Mutating a nanobody against a Bacteroidales DUF2442 protein

The target was a DUF2442 domain-containing protein from Bacteroidales. Its site combined an acidic N-terminal stretch, a histidine- and tryptophan-bearing loop, and a hydrophobic patch on helices bordered by aspartates.

Target sequence: MTEDIDLICVTGVEYVKGYTMRLEFSNGKVKLVNFLPLLKGKLFEPLKDLRNFVQFGLTHWALEWYNGADFAPDYLYRNGVEA

Starting nanobody: QVQLVESGGGLVQPGGSLRLSCAASGFSLSDYSFKAVGWFRQAPGQGLEAVAAISVRSGNTYYADSVKGRFTISRDNSKNTLYLQMNSLRAEDTAVYYCAARERRSDPRRSGPFYWGQGTLVTVSS

A model of the two together, with the target as the first chain:
């Protein structure tokens, strides 16, 4: 099984609560990610409003929001905890 | 300017072989400004599935479980071409196959865009 982080994709996403989502990755791992400490900078600041935060989608196997904010799958993989 | 052009698709009997090619232009397949290059497929009525990929930096490969041992991804940097050798083909391998490249952003938090080829149809039928 390859562990090359550059090949990893997000293959599933489920909202859990607050700023936490359950993410499935292409290597079979499932992780919980708390996004609150990751929502830094002008592009991400609107997502601190939970009404905006929950309006996400999975685009090209990456998590993306209405305003163009996105997260790299490998970044989320490193910042998640095993579920 | 980044372009990917697939070729090599066609009709083949179960158990047969095909080799797909993807000619890249506007970037090098060894360019670290890209994370990965690979092949995806979409069968009629199904979603897009990652088939095989190569990490640009490491050369490590990924294969979907459904194709392991049958398909081989490779790149020829001198020809700037990505290949997918498909052996022991099955009816369930029937799909449009796409070459794709994922760009690396300077902000490691952000995802890079995907660049896609036009697709090439592979039909496996008895």

All structures and binding outcomes here were computed, not measured. Numbering is sequential along each chain, with no antibody scheme.

Initially, the binder's CDR3 set Arg109 against the target's Phe44, Phe71 and Tyr75, and Arg110 against target Asp70. Binder Lys35 and Arg104 paired with target Asp74 and Asp6, respectively. CDR2 hydrogen-bonded to target Asp4, while the framework covered target His60 and Trp61.

1. Y32S with F114L gave a predicted gain and became the running best. CDR1 position 32 had no stable contact either way, while CDR3 position 114 stopped touching target His60. Binder Ser111 added a hydrogen bond to target Asp70, and binder Arg110 lost its packing there. The loop may have settled differently, but the contacts do not clearly explain the gain.

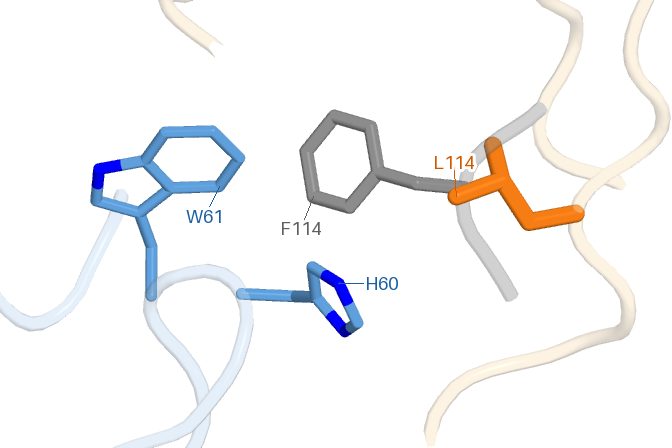
F114L near target His60 and Trp61, with the old side chain gray, the new one orange and target residues blue. Throughout, dashed lines are the polar contacts of just the one model drawn; a bond that most other predictions lack is treated as absent in the text.

2. K35N, R57E and S111W sent computed binding sharply down, leaving no reliable pose. In CDR1, Lys35 had formed a salt bridge with target Asp74, which asparagine cannot replace. Tryptophan probably crowded the spot where binder Ser111 had bonded to target Asp70, and the CDR2 glutamate risked repelling target Asp6.

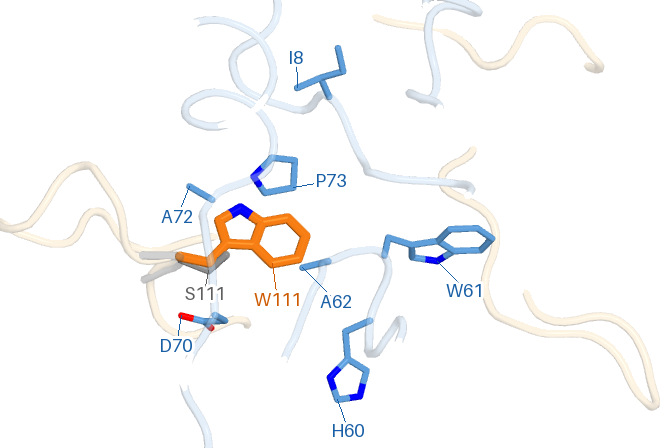
S111W with target Trp61, Asp70 and Ala72.

3. With R57E, R109Y and R110W, the modelled interaction got far weaker, and the binder could not be placed confidently. Its Arg109 had hydrogen-bonded to the backbone of target Leu38 and Lys40, and its Arg110 had paired with target Asp70. Aromatic rings might suit the surrounding hydrophobic surface, but probably could not reproduce those polar contacts.

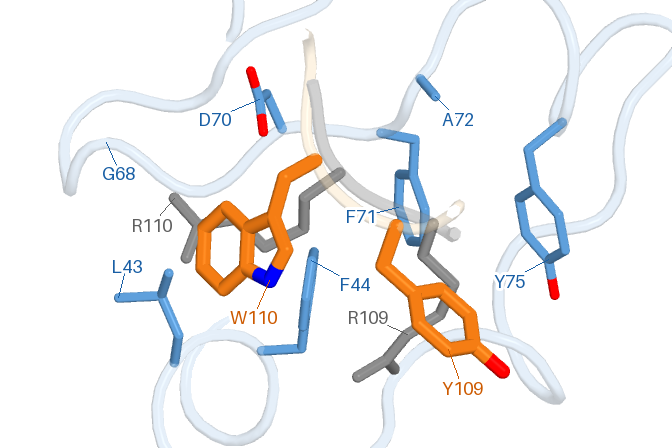
R109Y and R110W with target Phe44, Asp70 and Tyr75.

4. K35R, N60R and R109Y produced a large predicted loss, without a dependable pose. Position 35 kept its charge, but CDR2 gave up the asparagine that bonded to target Asp4. Tyrosine again displaced binder Arg109 from the aromatic patch, making it a plausible, though unisolated, cause.

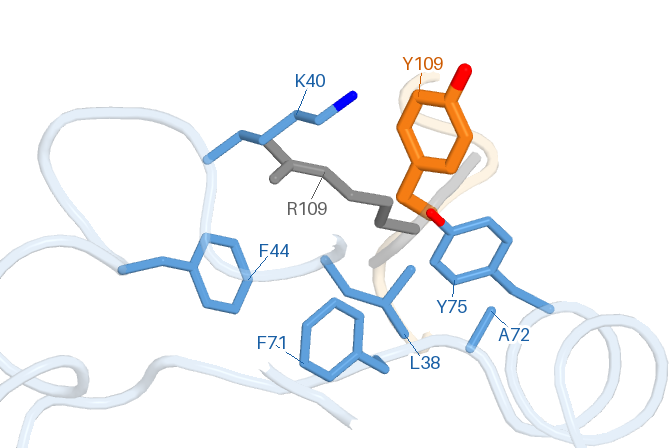
R109Y with target Leu38, Lys40, Phe44 and Tyr75.

5. Computed binding fell steeply for P108F, R110G and S111R, all in CDR3. No convincing complex emerged. Glycine removed the side chain that had lain against target Leu43 and Phe44 and paired with Asp70. An arginine one position along evidently did not compensate, and losing proline while adding glycine may have loosened the loop.

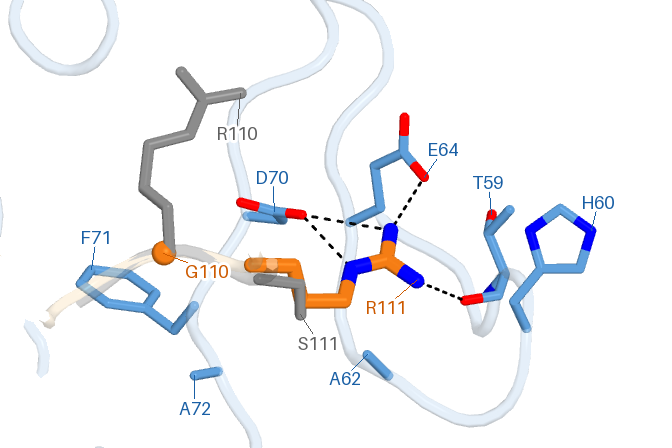
S111R and R110G with target His60, Glu64 and Asp70.

6. I54P, S58R and R110E also brought a large predicted loss, and the pose was uncertain. Reversing the charge at binder position 110 would set an acid against target Asp70. In CDR2, proline may have distorted the strand, and the serine that bonded to target Asp4 was gone.

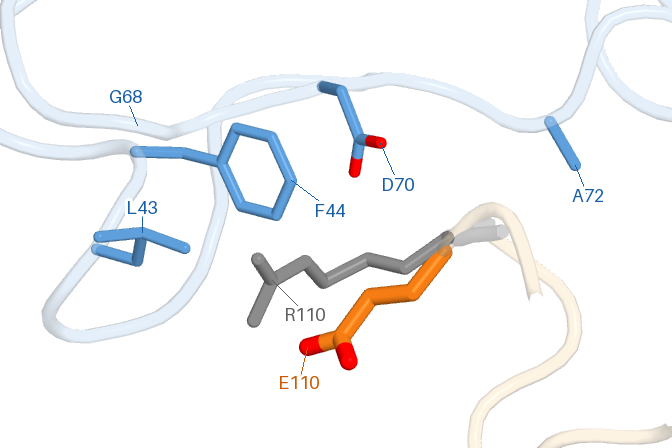
R110E with target Leu43, Phe44 and Asp70.

7. A53E, R104G and R109K left computed binding about level, so the running best stayed. Binder Lys109 held only target Tyr75 and the backbone bond to Ala72, and binder Gly104 lost the bridge to target Asp6. In a shifted pose, CDR2's Glu53 reached the backbone of target Asp6 and Leu7 despite the nearby acids. Those hydrogen bonds and extra packing around Leu7 may have offset the losses.

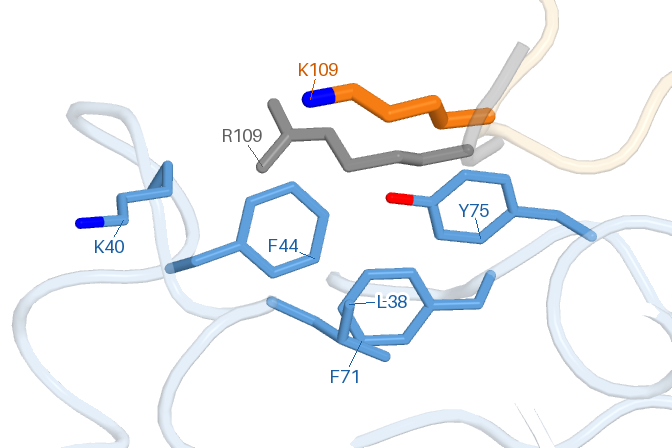
R109K with target Phe44, Phe71 and Tyr75.

8. Y62I plus R109F made the modelled interaction much weaker, with no trustworthy pose. CDR2's Tyr62 had only grazed target Leu7, so the arginine was the likelier loss. A phenylalanine side chain cannot donate hydrogen bonds to the target backbone at Leu38 and Lys40, and its rigid ring may have fitted poorly.

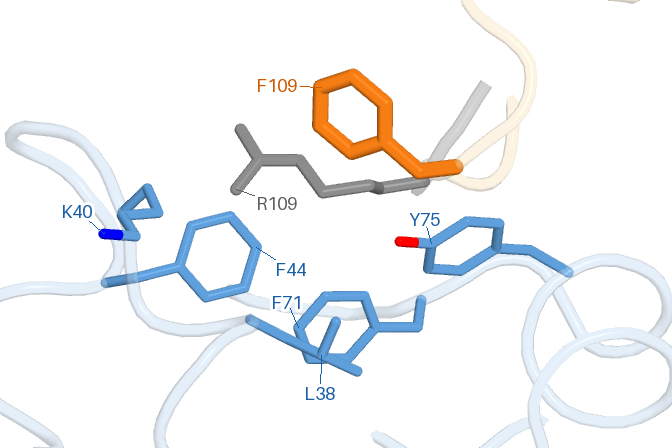
R109F with target Leu38, Lys40 and Phe44.

9. A large predicted loss followed S55E, T61R and R104K, and the placement was unresolved. Binder Ser55 had hydrogen-bonded to target Asp4 and touched Leu7, so glutamate there probably met repulsion. Binder Thr61 had made little contact, and lysine at 104 preserved the charge facing target Asp6.

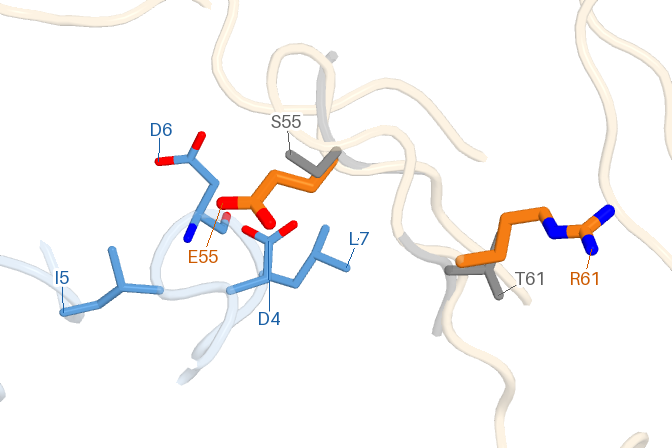
S55E and T61R, overlaid on the earlier design's pose, with target Asp4, Asp6 and Leu7.

10. K35S, A36G and R105Y drove computed binding far down, and no pose was credible. Binder Ala36 had only brushed the target, and Arg105 had no lasting contact. The clearest casualty was the salt bridge from binder Lys35 to target Asp74, which a short, neutral serine cannot make.

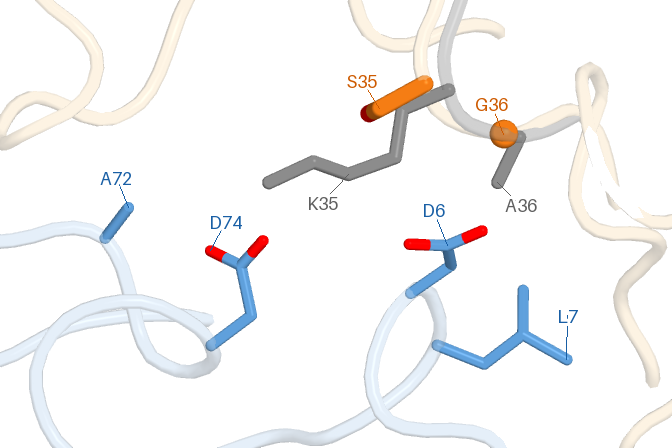
K35S and A36G with target Asp6, Leu7 and Asp74.

11. The modelled interaction weakened with Y62M and R109V. Binder Met62 rested against target Leu7, while Val109 retained contact with target Phe71 and Tyr75 and the backbone bond to Ala72. Valine did not reach target Phe44, Leu38 or Lys40, suggesting that a short hydrophobic group did only part of arginine's job.

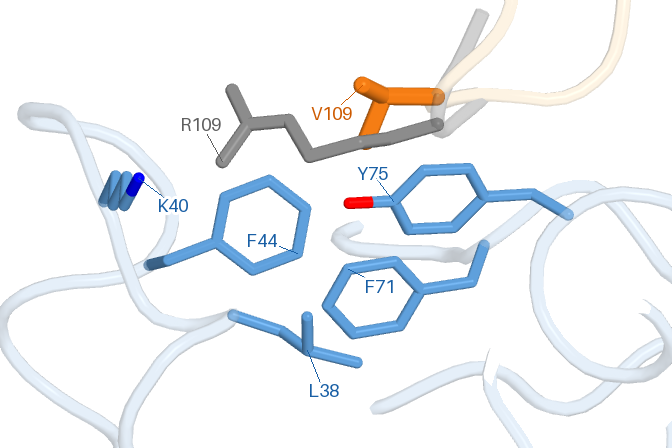
R109V with target Phe44, Phe71 and Tyr75.

12. S55D, S58K and R110I gave a predicted loss. Both CDR2 positions lost their hydrogen bonds to target Asp4, and the new aspartate sat near the like-charged target Asp6. Binder Ile110 only skimmed the surface where arginine had bonded to target Gly68 and Asp70. The pose shifted, breaking binder Arg104's salt bridge, and new packing on target Leu7 apparently could not compensate.

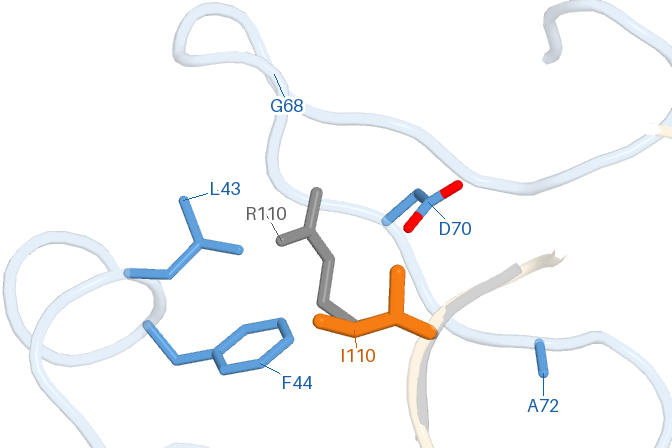
R110I with target Leu43, Gly68 and Asp70.

13. Computed binding went down with K35I and N60K. Binder Ile35 still touched target Asp6 but could not pair with Asp74, suggesting that lysine's charge mattered beyond its packing. Binder Lys60 lost asparagine's hold on target Asp4, and the pose moved, separating binder Arg104 from target Asp6.

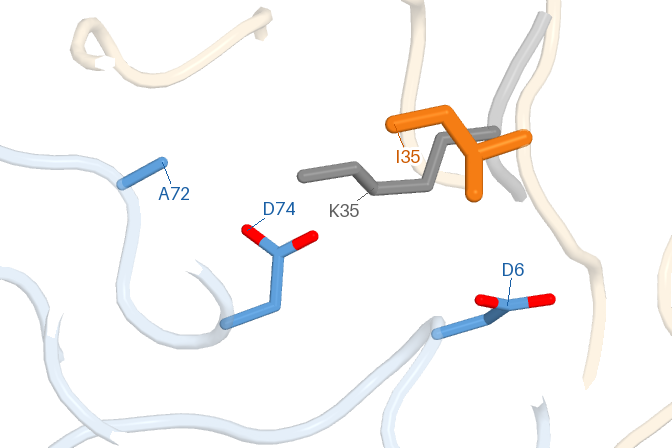
K35I with target Asp6, Ala72 and Asp74.

14. A36E with P108V weakened the modelled interaction greatly, leaving no well-defined complex. Both original residues had made only glancing contacts, so lost bonds explain little. Glutamate may have forced bulk and negative charge beside target Asp6, while valine may have relaxed a turn in CDR3.

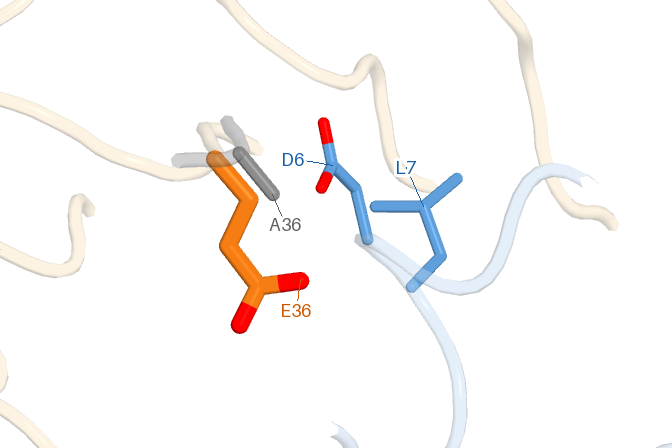
A36E with target Asp6 and Leu7.

15. A36G, R105P and S106D yielded a predicted gain, and this mutant became the running best. Binder Gly36 hardly met target Leu7, and neither CDR3 position had stable contacts before or after. Elsewhere, binder Ala53 settled against target Leu7, and Ser58 replaced Asn60 in packing against target Asp4, although binder Arg57 approached the like-charged target Arg78. The benefit may have come indirectly, through loop shape.

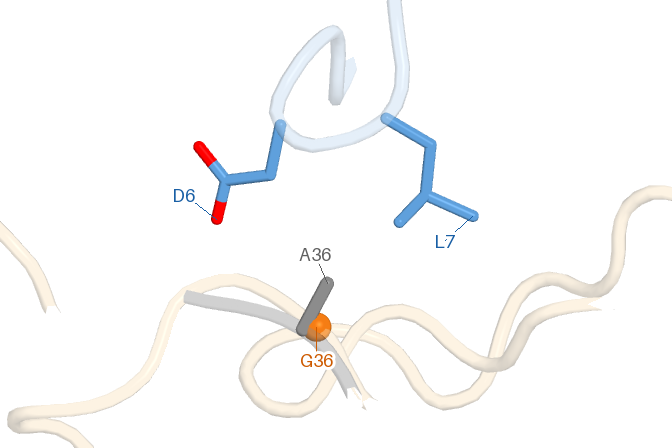
A36G with target Asp6 and Leu7.

16. G36Q and Y62F lowered computed binding. Binder Gln36 gained a hydrogen bond to the target's Asp6 backbone and contact with Trp61, and binder Phe62 leaned on target Leu7. However, CDR2 lost Ala53's packing, Ser55's hydrogen bond and a salt bridge from Arg57 to target Asp6. The larger residue at 36 may have displaced the target's N-terminal stretch.

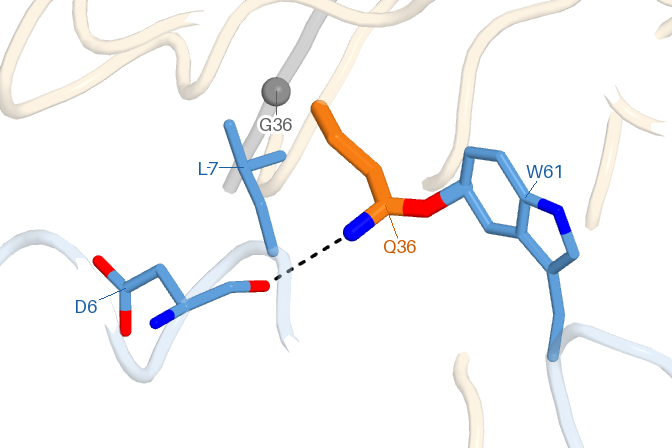
G36Q with target Asp6, Leu7 and Trp61.

17. With S28T, A53K and V56A, the modelled interaction got stronger, and all three were kept. Binder positions 28 and 56 had no persistent contacts. Lys53 preserved alanine's packing on target Leu7 and added hydrogen bonds to that residue's backbone and to target His60. Binder Phe40 and Ala50 also met His60, and binder Arg102 met target Trp61. Lysine's reach plausibly helped, though it was never tested alone.

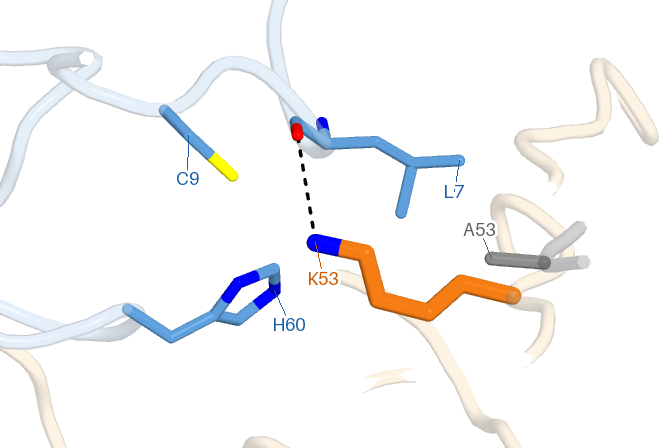
A53K with target Leu7, Cys9 and His60.

That last mutant was the best overall, a large predicted gain over the start. It carried S28T, Y32S, A36G, A53K, V56A, R105P, S106D and F114L.

Final nanobody: QVQLVESGGGLVQPGGSLRLSCAASGFTLSDSSFKGVGWFRQAPGQGLEAVAKISARSGNTYYADSVKGRFTISRDNSKNTLYLQMNSLRAEDTAVYYCAARERPDDPRRSGPLYWGQGTLVTVSS

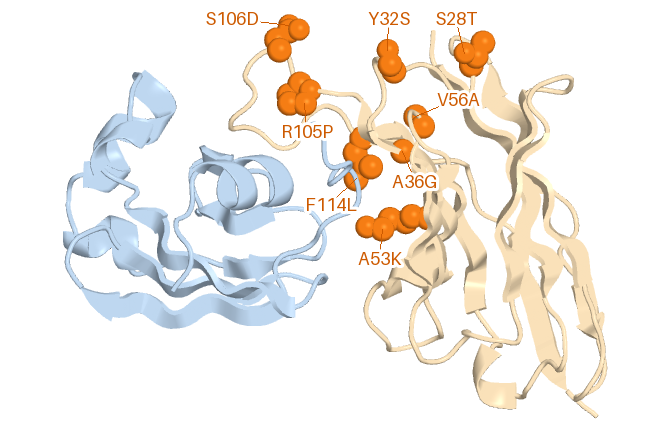
The final complex, with the target pale blue, the binder pale orange and side chains that differ from the start as orange spheres.

Since mutations always came in groups, the preferences at single positions are inferences. The predictions favored arginine at binder position 109, which could lie along the target's aromatic patch and hydrogen-bond to its backbone, and arginine at 110, paired with target Asp70 and supported by binder Ser111. They also favored binder Lys35 opposite target Asp74, and small hydroxyl side chains at 55 and 58 facing target Asp4. Binder position 36 did best when tiny, whereas 53 accepted a long polar chain, with lysine in the best design.

Predicted losses accompanied aromatics at binder positions 109 to 111, acids at 55, 57 or 110, and bulk at 36. Positive charge was no general remedy for this acidic site, since mutants adding it at 58, 60 or 61 all fared worse. The predictions favored charged side chains where their length and direction let them reach a specific partner.